# Reading a nanobody interface with a DUF1433 protein

The target is a DUF1433 domain-containing protein from Bacillaceae: MNQQTYDDETIQKAMETAESYLKNNYKDIQSVEFDDKDFTSPMGGFLVTGKINGTAKFSVSMDNNFRVGSLGRGHGFPEEKDECKDKTCDY

The starting binder is a nanobody of 116 residues: QLQLVESGGGLVQAGGSMRLSCAASGSIFLYFMGWHRQAPGKQRELVAAIFFRRTYYDDSVKGRFTISRDNTKNTVYLQMNSLKVEDTAVYYCARLRSSTGDALYWGQGTQVTVSS

Here is the predicted structure of the unmutated complex.
């Protein structure tokens, strides 16, 4: 049984997906900084964490196909874009 | 593509230290970034690379050079310690394809001259 390892390109894609999700679905995302930690999950997929605009924390979960499952939002997080409130906008 | 501007080069005595800076025109956090150098009459070679939590160093500089970045300033640094005459080169900041160090594009370079 081969043990899966995530290469740098896969980690980069998870981070890019999180940034794209945030920017396409929320207002006023001016900067995205990522925490210096391992984003992989023992159960598969990714939990990408960081902060936006220098202040508000985020955690974005996604599966191995880079589909976002949830967003945790810290204090002061910008509002969702109006057009994305009924259905997640493409990312 | 990002505009990359290197600075911090100059003349230094062997055994000395120098820090190079590379200012980028936009966010570098998601990119593989690094430094190449080209000594007179030689091919450009990868010196160091950084992506997220990983760094790579050519064996000739390992333990002496440290690559780092400041994402709030969109800046990559190369701290060079214990400099040797053979470190004399033009140093180029580059956006890299991957950790293998192939450059997609680079800046204009900064001269580092190490005197004995």
């Amino acid at each position: 049984m081969n043990q899966q390892t995530y290469d740098d390109e896969t980690i980069q894609k998870a981070m890019e997906t999180a940034e794209s999700y945030l920017k396409n679905n929320y207002k006023d995302i001016q900067s995205v900084e990522f925490d210096d930690k391992d984003f992989t999950s023992p159960m598969g997929g990714f939990l990408v964490t960081g902060k936006i605009n220098g202040t508000a924390k985020f955690s974005v979960s996604m599966d191995n196909n880079f589909r976002v499952g949830s967003l945790g939002r810290g204090h002061g997080f910008p509002e969702e874009k109006d057009e994305c409130k009924d259905k997640t906008c493409d990312y | 593509q990002l505009q990359l501007v290197e600075s911090g080069g100059g003349l230094v005595q062997a055994g000395g230290s120098m820090r190079l800076s590379c200012a980028a025109s936009g966010s570098i956090f998601l990119y593989f970034m690094g430094w190449h150098r080209q000594a007179p009459g030689k091919q450009r070679e990868l010196v160091a690379a950084i992506f997220f939590r990983r760094t790579y160093y050519d064996d000739s500089v390992k333990g002496r050079f440290t690559i780092s970045r400041d994402n709030t300033k969109n800046t990559v640094y190369l701290q060079m310690n214990s400099l040797k005459v053979e470190d004399t080169a033009v140093y180029y900041c580059a956006r890299l394809r991957s950790s293998t160090g192939d450059a997609l594009y680079w800046g204009q370079g900064t001269q580092v001259t190490v005197s004995s």

The site has two parts. A target helix presents acidic D8, E9, E16 and E19 alongside I11, Q12 and M15, while a strand, V32 to F34, leads into a charged loop, D35 to F39. The binder initially meets this surface with its CDR1 and CDR2 loops.

All structures and outcomes here are computed predictions, with no affinities measured. Each round mutates the best binder so far, called the reference, and is judged against it.

## CDR1 across the strand and helix

Round 1 changes F to S at position 29, and predicted affinity turns out higher. The phenylalanine rests against target F34, whereas serine only grazes target M15, V32 and F34. Since less contact accompanies a better result, the ring may be too bulky here. This variant becomes the reference.

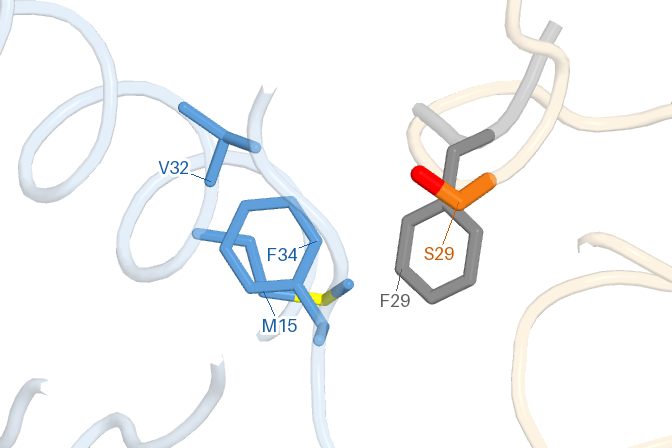
F to S at position 29, with the old side chain in gray, the new one in orange, and target M15, V32 and F34 in blue. Each close-up shows one of several predicted models, with close polar atoms joined by dashes; only those that persist from model to model count as bonds in the text.

In round 2, with S to P at position 27, modelled engagement with the target remains about steady. Serine only brushes target V32 and proline finds no lasting partner, so little seems to be at stake. The reference keeps S27.

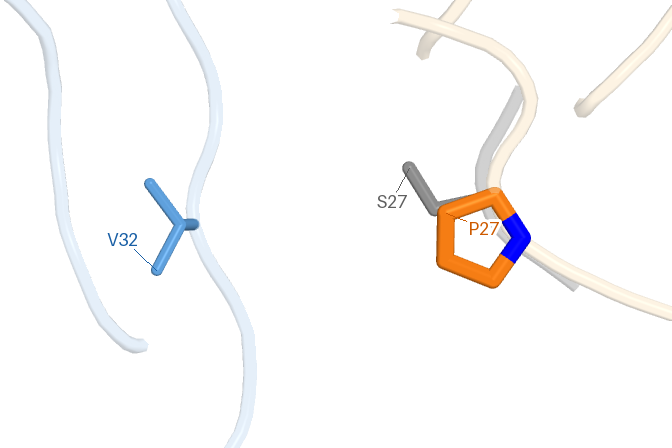
S to P at position 27, beside target V32.

Round 3 brings L to K at position 30, and the nanobody is predicted to bind much as before. Both residues hydrogen-bond through their backbone to target Q12 and lie against M15 and F34. Lysine trades contact with target E16 for a salt bridge to E19, and binder S29 and F51 gain contacts, but binder R53 loses its salt bridge to target D36. These changes may cancel, and L30 stays.

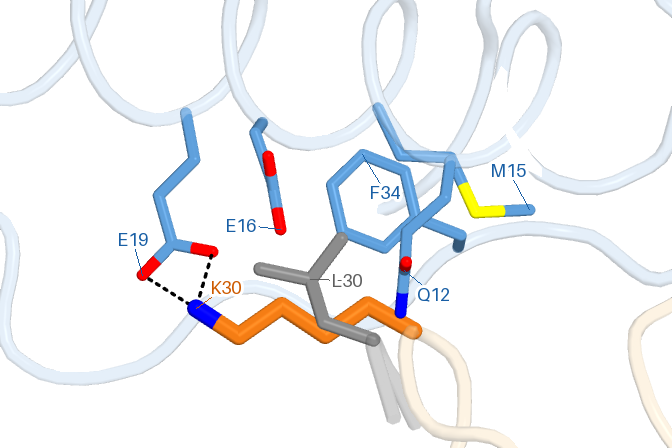
L to K at position 30, with target Q12, M15, E16, E19 and F34.

After F to Q at position 32 in round 4, predicted affinity is much lower. The ring lies against target D8 and Q12, and with glutamine the binder cannot be placed reliably. A flexible polar chain may be a poor substitute for a flat surface against the helix. F32 is kept.

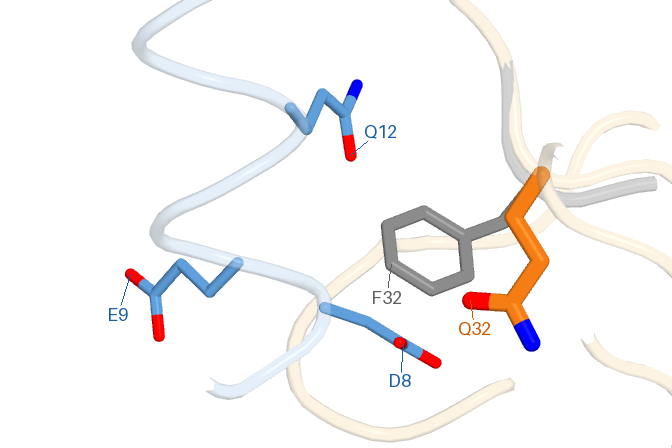
F to Q at position 32, facing target D8, E9 and Q12.

Round 5 pairs L to I at position 30 with F to Y at position 32, and modelled engagement fades sharply. The original residues cover the target helix from D8 to E16, but the variant has no dependable binding arrangement. Either branching near the backbone or the added hydroxyl could be responsible, and neither mutation is retained.

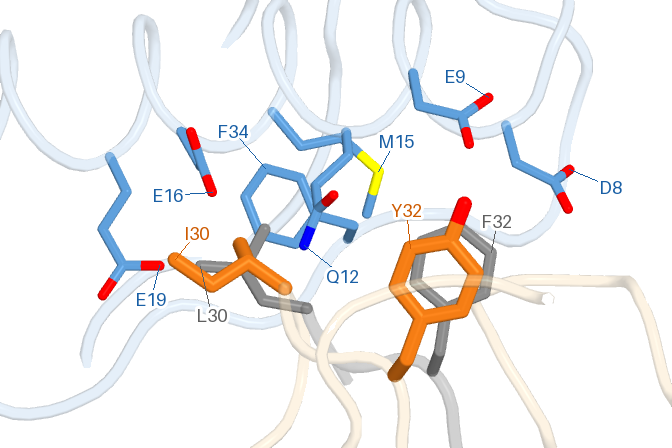
L to I at position 30 and F to Y at position 32, with target D8, Q12, M15, E16 and F34.

## CDR2 and its neighbours along the helix and loop

Round 6 changes F to N at position 52, and the nanobody is expected to bind more readily. Phenylalanine touches target I11, M15, K37 and F39, while asparagine hydrogen-bonds to the K37 backbone. Binder S29 gains a bond to the backbone of target F34 and binder F51 reaches target M15, although binder R53 loses its salt bridge to target D36. A compact amide may let its neighbours settle more closely. N52 joins the reference.

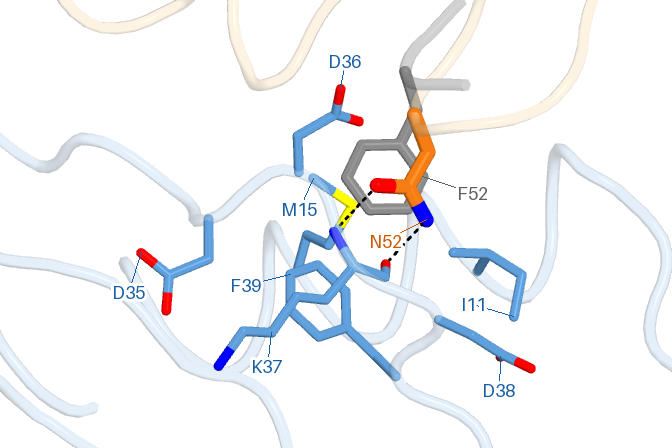
F to N at position 52, with target I11, M15 and D35 to F39.

Round 7 combines S to N at position 27 with R to N at position 54, and predicted affinity rises. Binder N27 rests against target E33, which serine only skims. At position 54, a salt bridge to target D8 and a bond to the Y6 backbone give way to close contact and a hydrogen bond with D8. Binder N52 also gains contacts with target D35 and D36, and binder N71 with target E33. The credit cannot be divided, and both mutations carry forward.

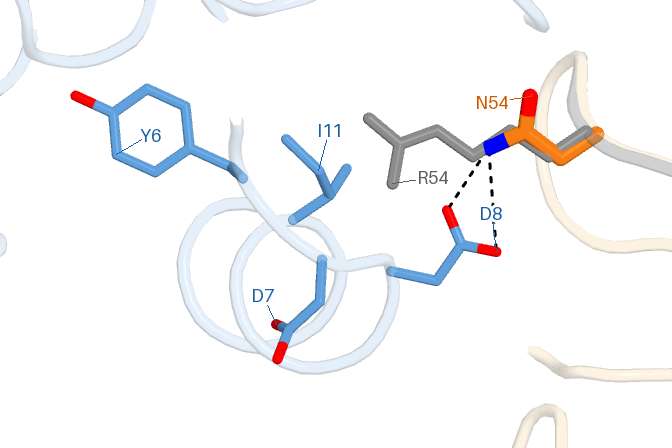
R to N at position 54, with target Y6, D7, D8 and I11.

In round 8, with F to Y at position 32 and R to H at position 53, modelled engagement falls steeply. Tyrosine keeps target D8 but loses E9 and Q12. Histidine, shorter and mostly neutral, stays near target K37 and D38 without arginine's salt bridge to D38. Either loss could matter, despite new hydrogen bonds elsewhere, and the reference stands.

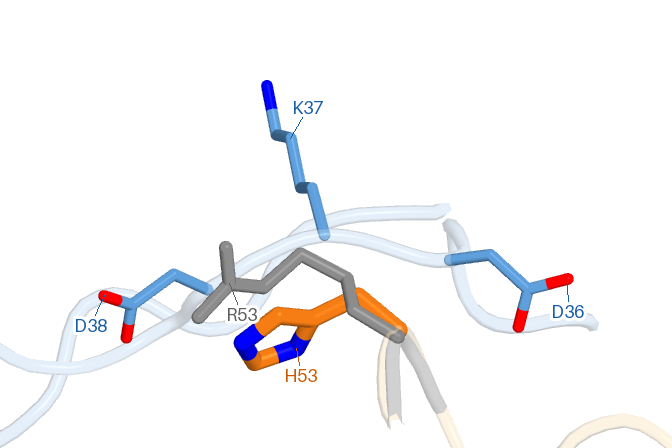
R to H at position 53, beside target D36, K37 and D38.

Round 9 introduces R to K at position 53 and S to R at position 98, and the nanobody is predicted to bind far less readily. In the reference, R53 lies along target D36 to D38, and S98, in CDR3, touches target E9. The variant yields no trustworthy placement, so contacts cannot separate the two effects. Both mutations are dropped.

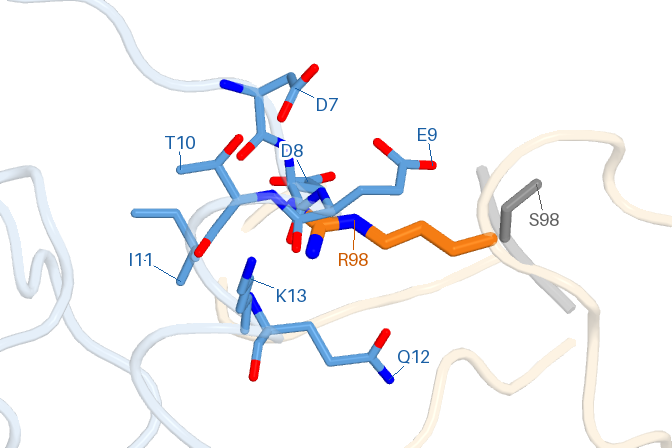
S to R at position 98, with the variant laid onto the reference pose beside target D7 to K13.

Following N to S at position 52 in round 10, predicted affinity turns out much lower. Asparagine bonds to the backbone of target D35 and K37. With serine the binder adopts a different pose, in which this residue bonds to target Q12 and E16 instead. Serine may be too short to hold the loop, and N52 stays.

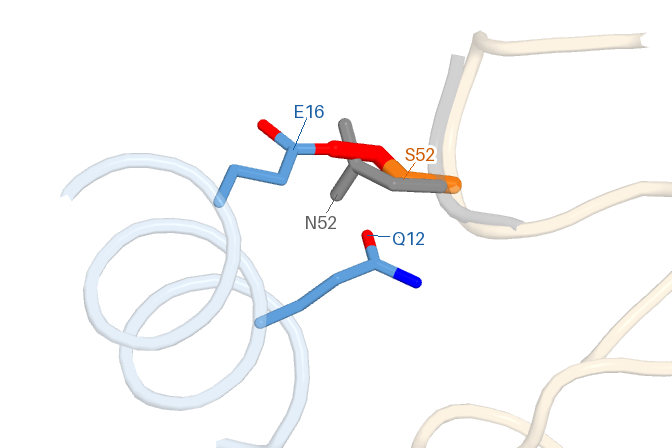
N to S at position 52, with the old binder laid onto the new pose beside target Q12 and E16.

Round 11 makes N to H at position 52 and R to H at position 53, and modelled engagement weakens greatly. Binder H52 still bonds to the backbone of target K37 but no longer to that of D35, and binder H53 lacks the salt bridge to target D38. Framework residue N71 also lets go of target E33 and D36. The hold on the loop seems to suffer, though neither mutation can be singled out, and neither is kept.

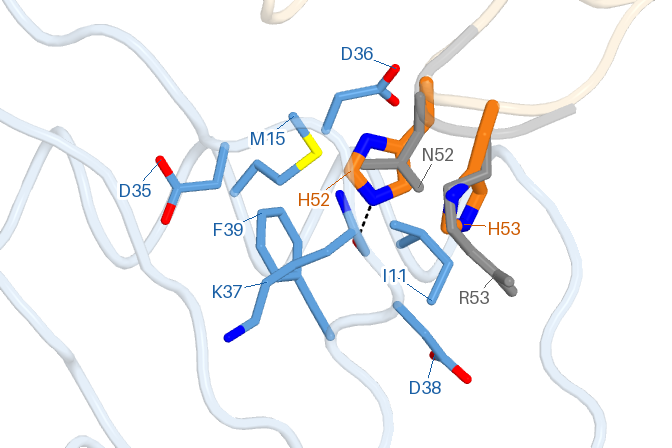
N to H at position 52 and R to H at position 53, with target I11, M15 and D35 to F39.

Round 12 changes F to Y at position 51, and the nanobody is expected to bind much less readily. Phenylalanine nestles among target D8, I11, Q12 and M15, whereas the tyrosine variant cannot be positioned with any certainty. This partly hydrophobic patch may offer the hydroxyl neither room nor a partner. The reference keeps F51.

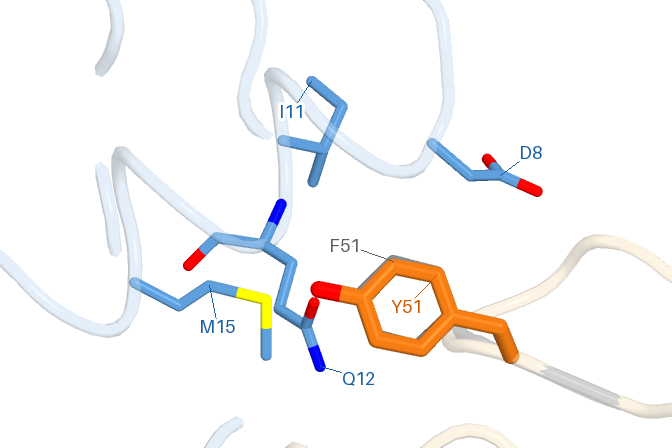
F to Y at position 51, with the variant laid onto the reference pose beside target D8, I11, Q12 and M15.

## CDR3 and the rest of the binding face

With S to R at position 98 alone in round 13, predicted affinity is far lower. Serine sits against target E9, where a positive charge might look attractive, yet no reliable complex emerges. Arginine may simply be too large. This rejected mutation could account for round 9 by itself, leaving the effect of lysine at position 53 unknown.

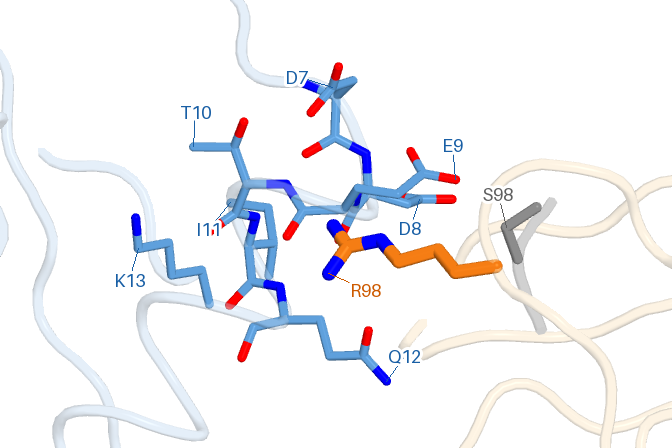
S to R at position 98, overlaid on the reference pose near target D7 to K13.

Round 14 joins N to S at position 52 with S to A at position 98, and modelled engagement drops heavily. The original residues meet the target loop and E9 respectively, while the variant's placement is uncertain. Serine at position 52 is already damaging alone, so this says little about the alanine. The reference is unchanged.

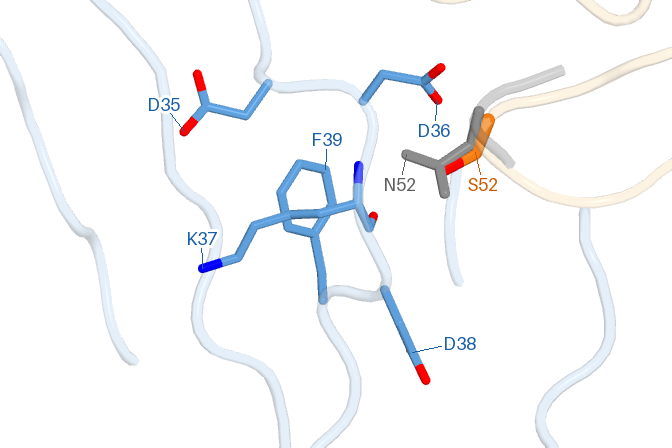
N to S at position 52, beside target D35 to F39.

Round 15 brings S to R at position 29, and the nanobody is predicted to bind far less readily. Arginine gives up serine's bond to the backbone of target F34, instead reaching M15, bonding to the D35 and K37 backbone and forming a salt bridge with D36. Meanwhile binder N27, F51 and N52 lose contacts with target E33, M15 and D35 respectively. As with phenylalanine here, a large residue appears to compete with its neighbours. S29 stays.

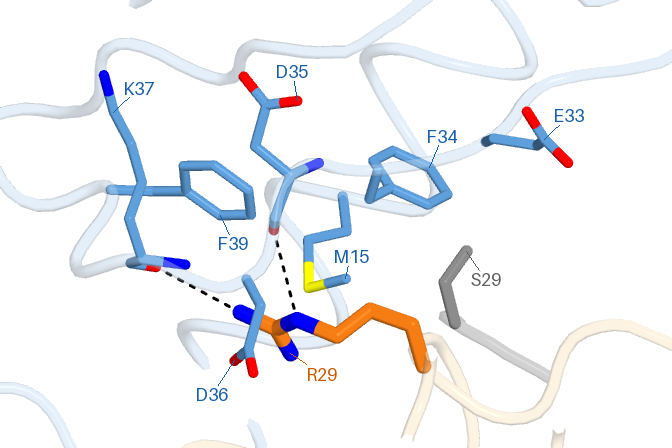
S to R at position 29, with target M15, E33 to K37 and F39.

After F to L at position 51 and N to F at position 52 in round 16, predicted affinity is much lower. The pair removes both the ring against the target helix and the amide bonded to the target loop, and no credible binding mode remains. Either could be decisive, and both are discarded.

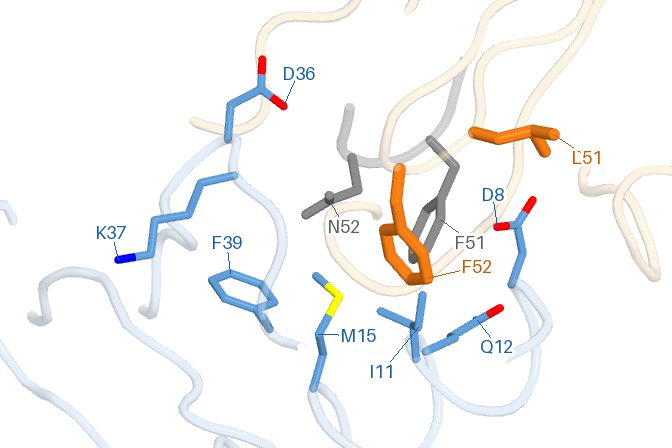
F to L at position 51 and N to F at position 52, with target D8, I11, Q12, M15, D36, K37 and F39.

In round 17, with S to L at position 99, modelled engagement intensifies. Serine hydrogen-bonds to target E9 through both backbone and side chain, whereas leucine only grazes D8. Binder T72 gains a bond to target E33, but bonds from binder N52 to target D35 and from binder Y56 to target D8 disappear. The contacts do not explain the gain. L99 enters the reference.

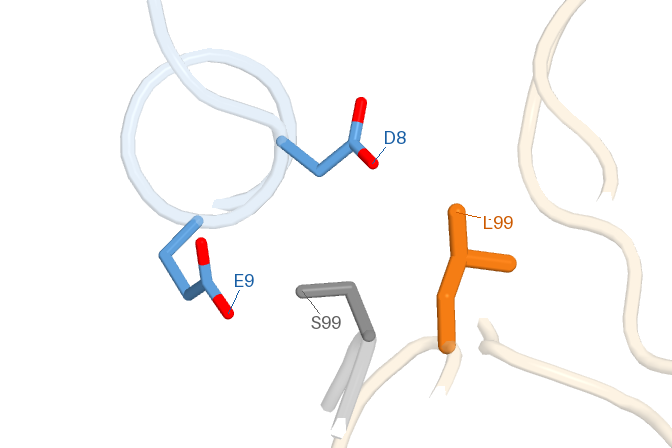
S to L at position 99, near target D8 and E9.

Round 18 makes F to L at position 51 alone, and the nanobody is expected to bind much less readily. Without the ring against target D8, I11, Q12 and M15, the binder has no well-defined placement. Taken with the tyrosine result, this suggests that shape matters as well as hydrophobicity, and it could suffice to explain round 16. F51 is retained.

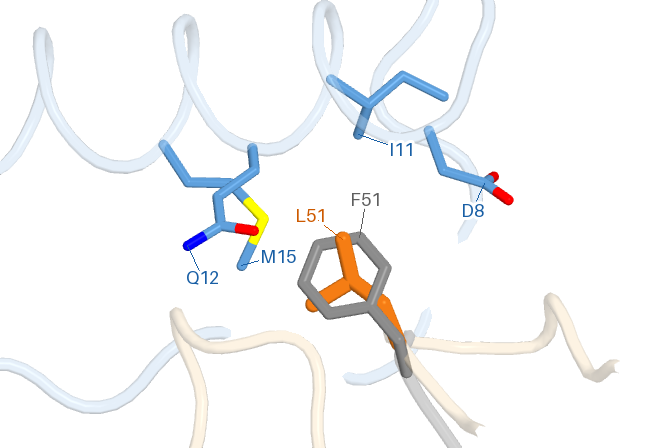
F to L at position 51, among target D8, I11, Q12 and M15.

Following N to S at position 54 in round 19, predicted affinity is essentially unchanged. Both side chains hydrogen-bond to target D8, so either small polar residue seems adequate. The reference keeps N54.

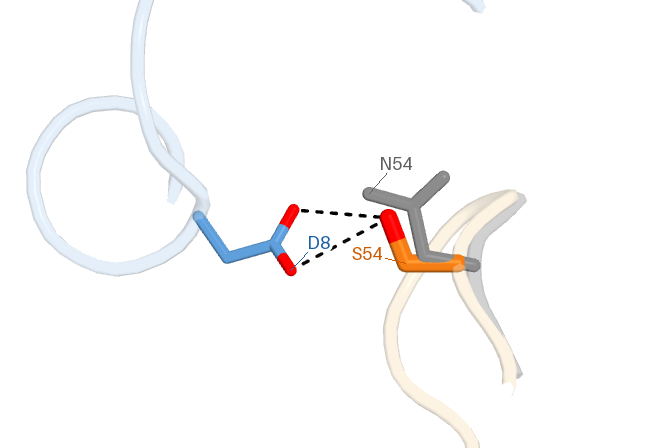
N to S at position 54, beside target D8.

## The whole interface

The best design overall is the reference established in round 17: QLQLVESGGGLVQAGGSMRLSCAASGNISLYFMGWHRQAPGKQRELVAAIFNRNTYYDDSVKGRFTISRDNTKNTVYLQMNSLKVEDTAVYYCARLRSLTGDALYWGQGTQVTVSS

It carries S to N at position 27, F to S at position 29, F to N at position 52, R to N at position 54 and S to L at position 99. Its predicted binding is far better than that of the start, and its interface is modelled with confidence.

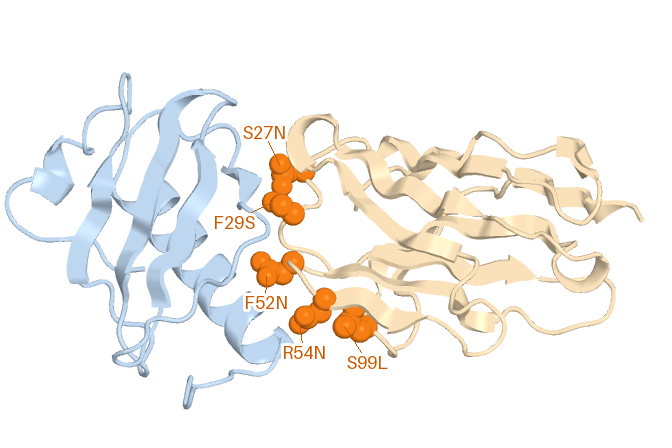
The final complex, with the target in pale blue, the binder in pale orange and side chains that differ from the start as orange spheres.

Along the target helix, the predictions favor phenylalanine at binder positions 32 and 51, with leucine or lysine at position 30 lying across target M15 and F34. At position 54, asparagine or serine serves to bond with target D8.

Along the strand and loop, they favor compact polar residues that reach the target's backbone: binder S29 for target F34, and binder N52 for target K37. Binder R53 pairs with target D38, although its contribution is never isolated. Binder N27 and framework residues R69, N71 and T72 add contacts around target E33 and D36. In CDR3, the favored design has serine at position 98 and, for unclear reasons, leucine at position 99.

The predictions argue against bulk at position 29, glutamine at 32, tyrosine or leucine at 51, serine or phenylalanine at 52, and arginine at 98. Although the site is acidic, adding positive charge at position 29, 30 or 98 brings no predicted gain, so this target appears to reward close fit and well-placed hydrogen bonds more than extra charge.